Engineer: How does a binder cover a helical surface where leucines and aromatic rings lie among polar and charged side chains? That is the problem posed by this DinB-like domain-containing protein from candidate division Zixibacteria.

Target sequence: MTKKENLMVLLKSNHGAVRKLIDDIDDDESMFCGKDNRNHIRWLTGHLVYNAGNILKVLGVEDTVPKEWLKLFGRESEISDNPNSYPSMSELKSKLYLLYEQIYEMLNEMADSDLDRKIEPFPKWQTTAMDAVLFLCTHEFYHAGQITTIIRILGRERPFG

Starting minibinder: MHKVYRNPDDPNIFLVAGKDPKDPDRYVVVMFASEDDPKPLFQQRTDMPKEAIEYFIKQFGFVEVDDEELIVALVEKVLDGEVR

The two are predicted to dock like this:
């Protein structure tokens, strides 16, 4: 399996799980956080948009996420309990799914050797584009797991059986 | 040798890491998401440098599990290659 085929399998698996988790989540449900000050689904969805933008940046595509959303959903962002602080779930899902398609398009077009390009995704970590995307896939999975927990608390059916 | 990590703030999420037999500087990593028991709702298998896994574990507050029965159960799922 080539590097880009391996990434495509991982990303499609993650993104299929994410779609199942959030497709039917509306604005009201997206703000639920329970008693534990848990990240709510609205922020988590925006953070997945942020993460997809980071994948695209590693793949050579800049400026795919609005600057305002980088502040709302980035690593150091504060999580608000006010729904008016955020784009709607419809806007967030639309953007997320668009970025997913852009990622697949980029992987299909690039040469496998383009993934050997050296980058520094975090301070003091020098790596390849391949390993950076693998890390960001793991990051996506972790946050999908957090969404799964919230869906179970909301009393929804288990999306994966 | 495998190590198992759990996030105290997200107890349904486990990370199992073992050295890649083909490359000692890389780890095979399986993440699970399950709320009821170690049986995963879904899982992801990746192969990453040691530095990347160490950074991930530290950044998200994963802690090593020392419960031998839980370690054995999760490592057996990784070795059996179960996917949900």
């Amino acid at each position: 399996m080539t590097k880009k085929e391996n990434l495509m399998v991982l990303l499609k698996s993650n993104h299929g799980a994410v779609r199942k988790l959030i497709d039917d989540i509306d604005d009201d449900e997206s703000m639920f956080c329970g008693k534990d000050n848990r990240n709510h689904i609205r922020w988590l969805t925006g953070h997945l948009v942020y993460n997809a933008g980071n994948i695209l940046k590693v793949l050579g595509v800049e400026d795919t996420v609005p600057k305002e959303w980088l502040k709302l959903f980035g690593r150091e962002s504060e999580i608000s309990d006010n729904p008016n602080s955020y784009p709607s779930m419809s806007e967030l899902k639309s953007k997320l799914y668009l970025l997913y398609e852009q990622i697949y398009e980029m992987l299909n077009e690039m040469a496998d050797s383009d993934l050997d390009r050296k980058i520094e995704p975090f301070p003091k970590w020098q790596t390849t584009a391949m390993d950076a995307v693998l890390f960001l896939c793991t990051h996506e999975f972790y946050h999908a797991g957090q969404i799964t927990t919230i869906i179970r608390i909301l009393g929804r059916e288990r999306p994966f059986g | 040798m495998h190590k198992v990590y759990r996030n105290p703030d997200d107890p349904n999420i486990f990370l199992v890491a073992g050295k890649d037999p083909k490359d000692p500087d890389r780890y095979v990593v399986v993440m699970f998401a399950s709320e009821d028991d170690p049986k995963p709702l879904f899982q992801q298998r990746t192969d990453m440098p040691k530095e990347a896994i160490e950074y991930f574990i530290k950044q998200f507050g994963f802690v090593e599990v020392d419960d031998e029965e839980l370690i054995v159960a999760l490592v057996e799922k990784v070795l059996d290659g179960e996917v949900r």

Analyst: It begins with strands and a helix against the hydrophobic residues, and loops supplying salt bridges. All structures and binding effects here are computed, and would take experiments to confirm.

Engineer: What does M48L/Y55M do in the binder?

Analyst: The pair is predicted to be helpful and is kept. Loop residue L48 holds target L134 and F135 but loses T138. In the helix, M55 gives up target F122 and a hydrogen bond to R75, lying against W125 and F135. Neither mutation can be credited alone.

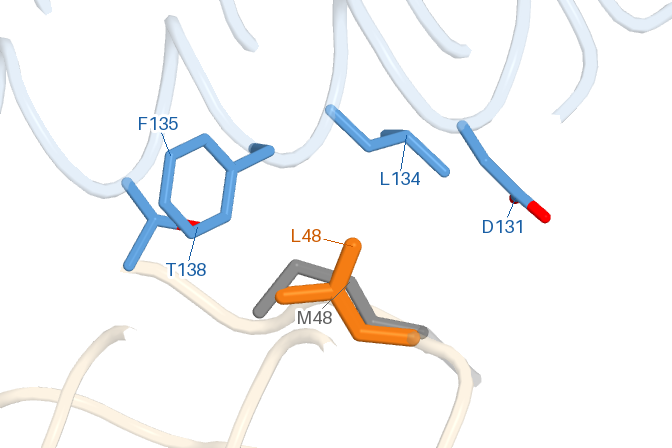
M48L is shown with the old side chain gray, the new orange, and target D131, L134, F135 and T138 blue. Each close-up shows one of several predicted models, with close polar atoms joined by dashes; some don't hold up in repeat predictions, and the text doesn't count them.

Engineer: And Q44M/F60E on top of that?

Analyst: The modelled interface improves, so both carry forward. Strand residue 44 trades hydrogen bonds to target N14 and the C137 backbone for packing against L10 and T138, retaining F141. Helix residue E60 stays against target H139 and Y142 and adds a hydrogen bond to H139. Either change could suit its surroundings better.

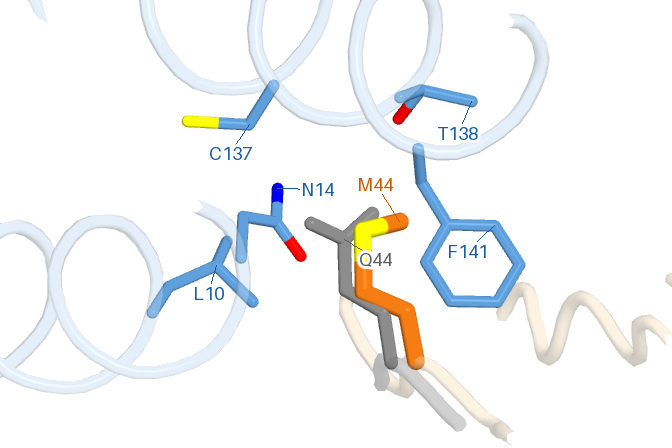
Q44M is shown among target L10, N14, C137, T138 and F141.

Engineer: How about I13L/L48Y?

Analyst: This candidate is less likely to bind, by the model. Loop residue 13 keeps its partners, while Y48 leaves target L134 for K3, N6 and M130. Binder R26 also loses its salt bridge to target D131. The larger ring may fit poorly beside L134.

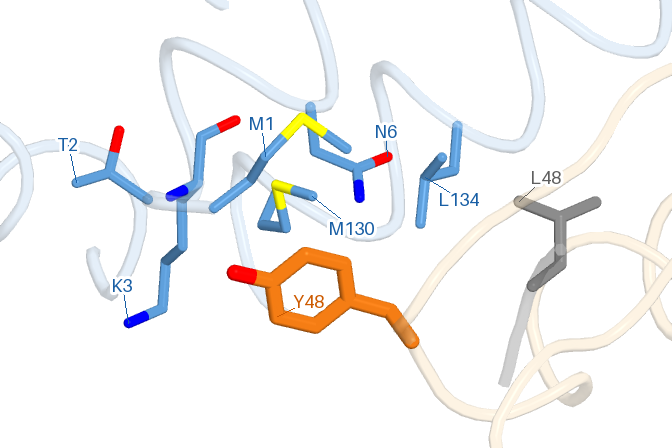
L48Y is shown near target K3, N6, M130 and L134, with the old binder overlaid on the new pose.

Engineer: What happens with E35D/F56Y?

Analyst: The modelled interface deteriorates sharply. The shorter D35 loses the loop's salt bridge to target R152. On the helix, Y56 hydrogen-bonds to target D131 but abandons H139 and Y142 as the binder shifts. The new bond apparently cannot repay those losses.

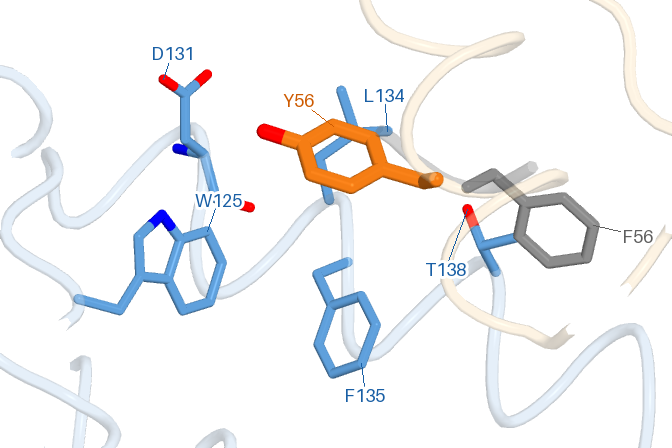
F56Y is shown with target D131, L134, F135 and T138, the old binder superposed on the new pose.

Engineer: And A33D/E60L?

Analyst: It is predicted to be very harmful. No reliable binding arrangement emerges, so there are no new contacts to read. Loop residue A33 only grazes target F141 and G145, where a charge may be unwelcome, and leucine cannot make E60's hydrogen bond to target H139.

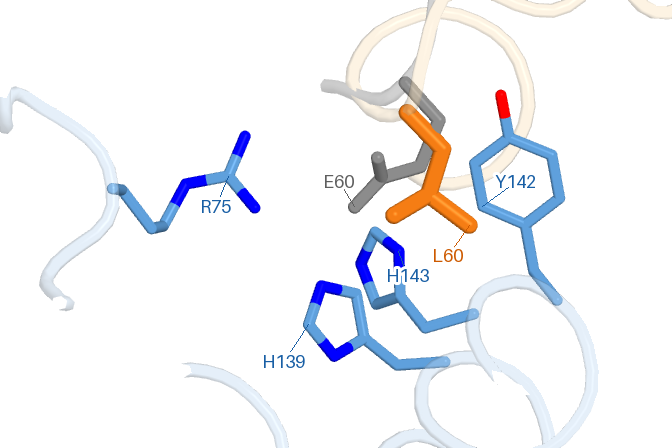
E60L is placed on the earlier design's pose beside target R75, H139, Y142 and H143.

Engineer: What about M31V alone?

Analyst: It is predicted to be harmless, with no gain, so M31 stays. On the strand, valine retains target F141 but no longer reaches T138 or Y142. Elsewhere, binder L41 picks up target A17.

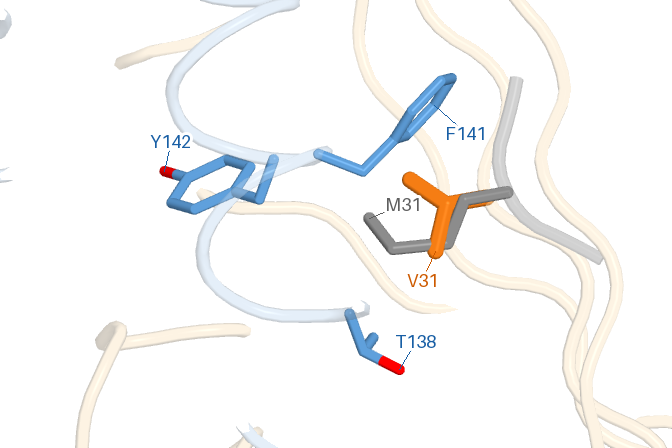
M31V is shown against target T138, F141 and Y142.

Engineer: How does T46I fare?

Analyst: Predicted binding is about the same, and T46 stays. Isoleucine turns this strand position's glancing contacts with target L10 and L134 into proper packing, but extra contact need not mean a better design.

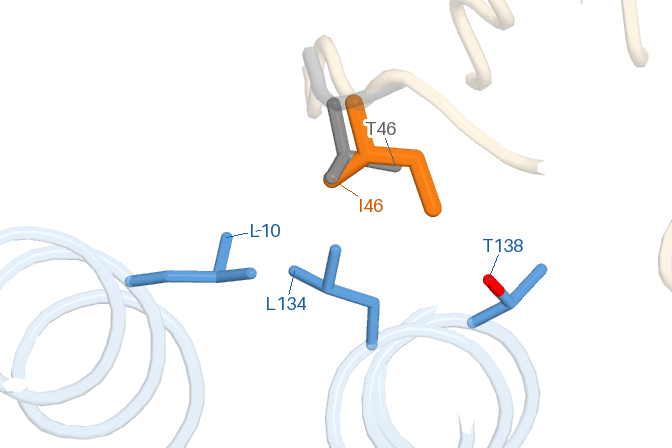
T46I is shown beside target L10, L134 and T138.

Engineer: And F42M?

Analyst: That mutation is predicted to stabilize the complex, giving the best design so far. This strand residue touches target A17, F141 and A144 either way, but the binder shifts. Binder V29 now meets target F141, M31 meets target G145, and the K39 backbone hydrogen-bonds to target R152, while R26 loses its salt bridge. A flexible chain may allow a seating that the rigid ring hinders.

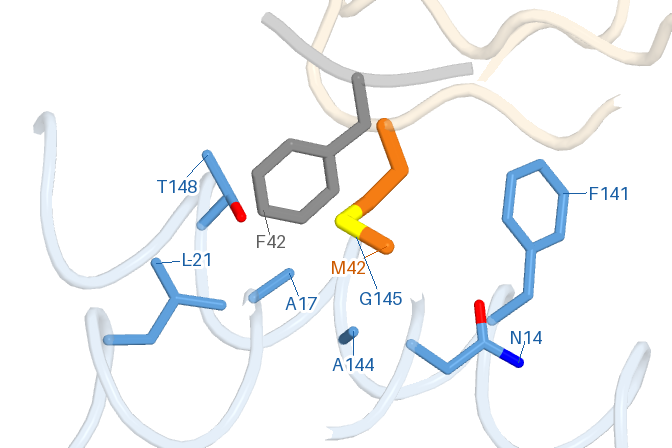
F42M is shown among target A17, F141, A144 and their neighbours.

Engineer: From there, what does M31V/L41I do?

Analyst: It is predicted to be harmful. V31 loses target Y142 and G145, and strand residue I41 keeps target T148 but loses T149 and R152. The binder moves, and its D37 and K39 release target R152. Both branched replacements may lack the necessary reach.

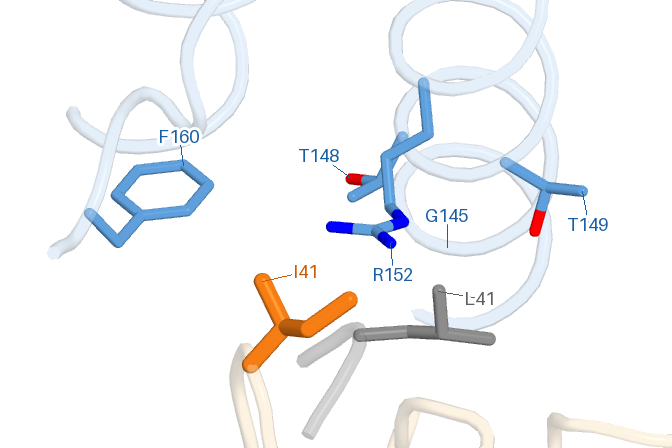
L41I is shown with target G145, T148, T149, R152 and F160.

Engineer: What about D9N/M31V?

Analyst: By the model, binding becomes far less likely. Loop residue N9 merely brushes target R38, where D9 has no lasting partner. V31 again keeps only target F141, and the same links to R152 disappear. Methionine at 31 may matter more once M42 is present, though the contacts don't explain the size of the drop.

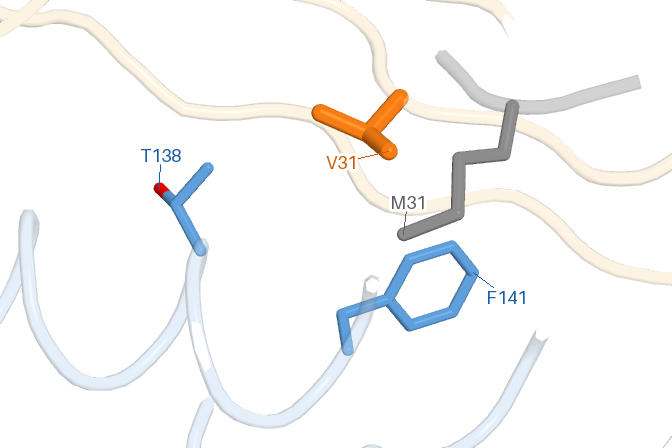
M31V is shown near target T138 and F141, with the old binder overlaid on the new pose.

Engineer: And P11S/L41I?

Analyst: The pair is predicted to be harmless, but is not adopted. Loop position 11 has no persistent contact either way. I41 lies against target G145 and T148, and the binder's backbone hydrogen bonds to target R152 vanish, suggesting that they are dispensable here.

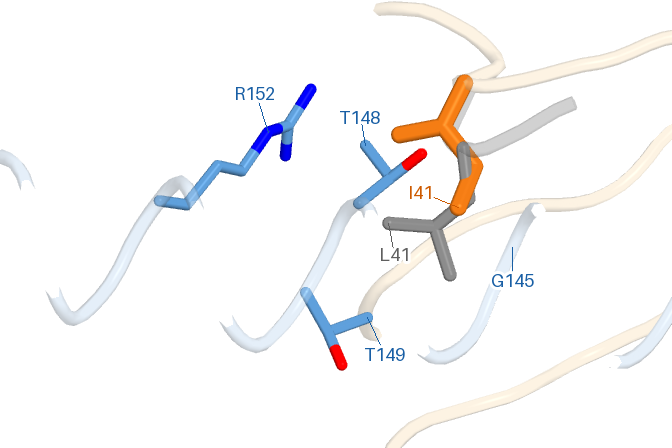
L41I is shown beside target G145, T148, T149 and R152.

Engineer: What comes of D37N/F62I?

Analyst: It is predicted to destabilize the complex greatly. Neutral N37 loses the loop's salt bridge to target R152, and the binder shifts. I62, also in a loop, still touches target Y142 but offers no aromatic ring. The lost charge, the lost ring or both could be responsible.

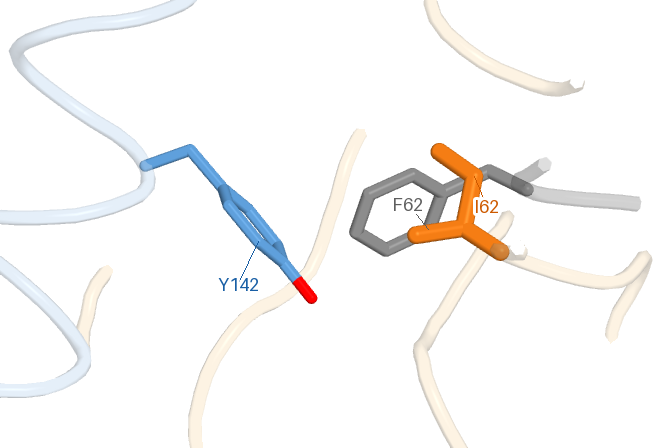
F62I is shown next to target Y142.

Engineer: How about D9N/Q59E?

Analyst: The modelled interface is about as good as before, and neither mutation is kept. Position 9 stays free of the target, and helix residue 59 rests against target F135 as either amide or acid.

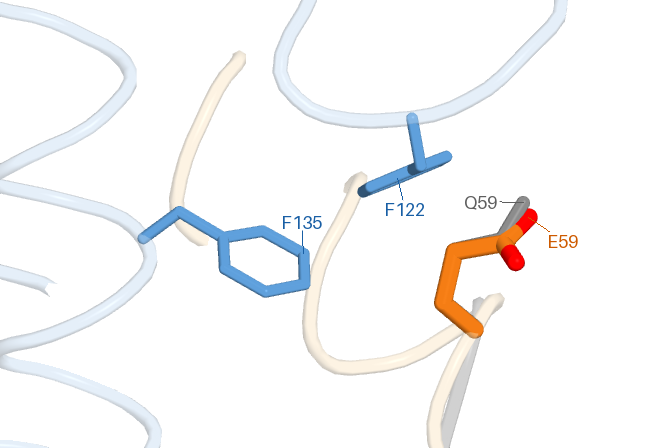
Q59E is shown with target F122 and F135.

Engineer: And D9N/P11S?

Analyst: This candidate is predicted to be harmless, leaving the best design so far unchanged. Neither loop position holds the target before or after, which probably explains the tolerance.

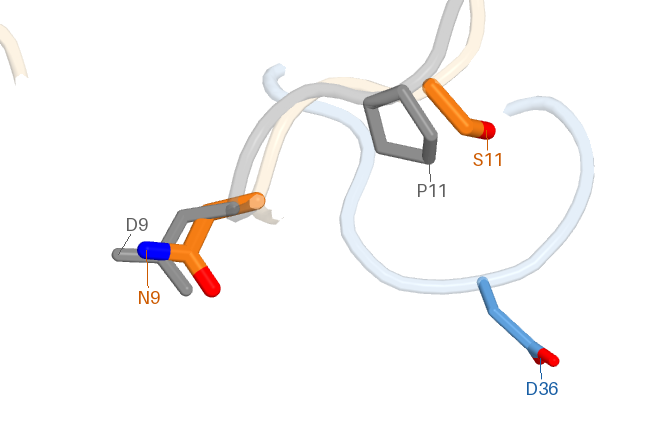
P11S and D9N are shown with target D36.

Engineer: What does M44H/Q59E do?

Analyst: The modelled interface deteriorates. H44 keeps methionine's partners and hydrogen-bonds to target T138, while E59 forms a salt bridge with target R75. However, the binder shifts, separating V29 from target F141 and D37 from target R152. Since Q59E is tolerated alongside D9N, histidine is the likelier cause.

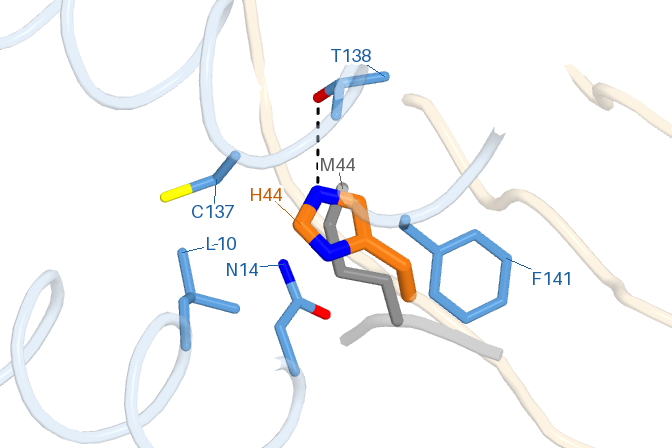
M44H is shown among target L10, N14, C137, T138 and F141.

Engineer: And L41I/M44F?

Analyst: That pair is predicted to destabilize the complex. F44 exchanges target L10 for N14 and C137, and I41 only skims target R152 in the shifted pose. L41I is tolerated alongside P11S, so the bulky ring at 44 seems the more probable problem.

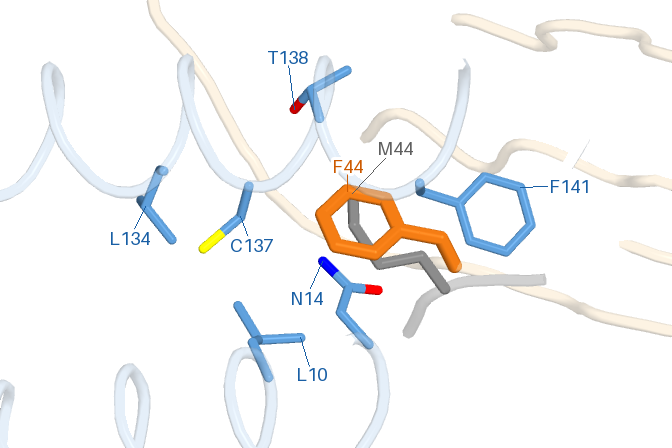
M44F is shown with target L10, N14, L134, C137, T138 and F141.

Engineer: Which design is best overall?

Analyst: The one carrying F42M/Q44M/M48L/Y55M/F60E. By the model it is far more likely to bind than the start, and its interface is predicted with confidence.

Final sequence: MHKVYRNPDDPNIFLVAGKDPKDPDRYVVVMFASEDDPKPLMQMRTDLPKEAIEMFIKQEGFVEVDDEELIVALVEKVLDGEVR

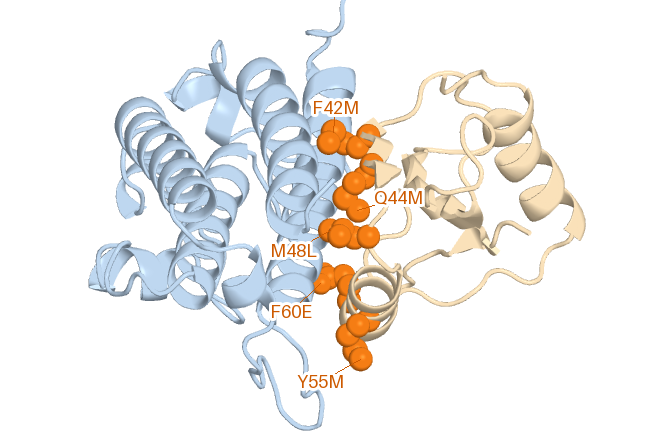
The whole complex is shown with the target pale blue, the binder pale orange and the mutated side chains as orange spheres.

Engineer: So what does this target want from a binder?

Analyst: The predictions favor flexible hydrophobic chains around target F141, supplied by binder M31, M42 and M44, although only F42M shows a benefit in isolation. They favor L48 against target L134, M55 against target W125 and F135, and the rings of F56 and F62 against target Y142. Acidic residues complete the interface: binder D10 hydrogen-bonds to target Y142 and Q146, D37 pairs with target R152, and E60 lies against target Y142.

Binder positions 9, 11, 46 and 59 appear more tolerant. Judging from paired mutations, the predictions argue against rings at 44 and 48, tyrosine at 56, valine at 31 once M42 is present, and losing salt bridges to target R152. An added hydrogen bond is no sure gain when the surrounding packing shifts.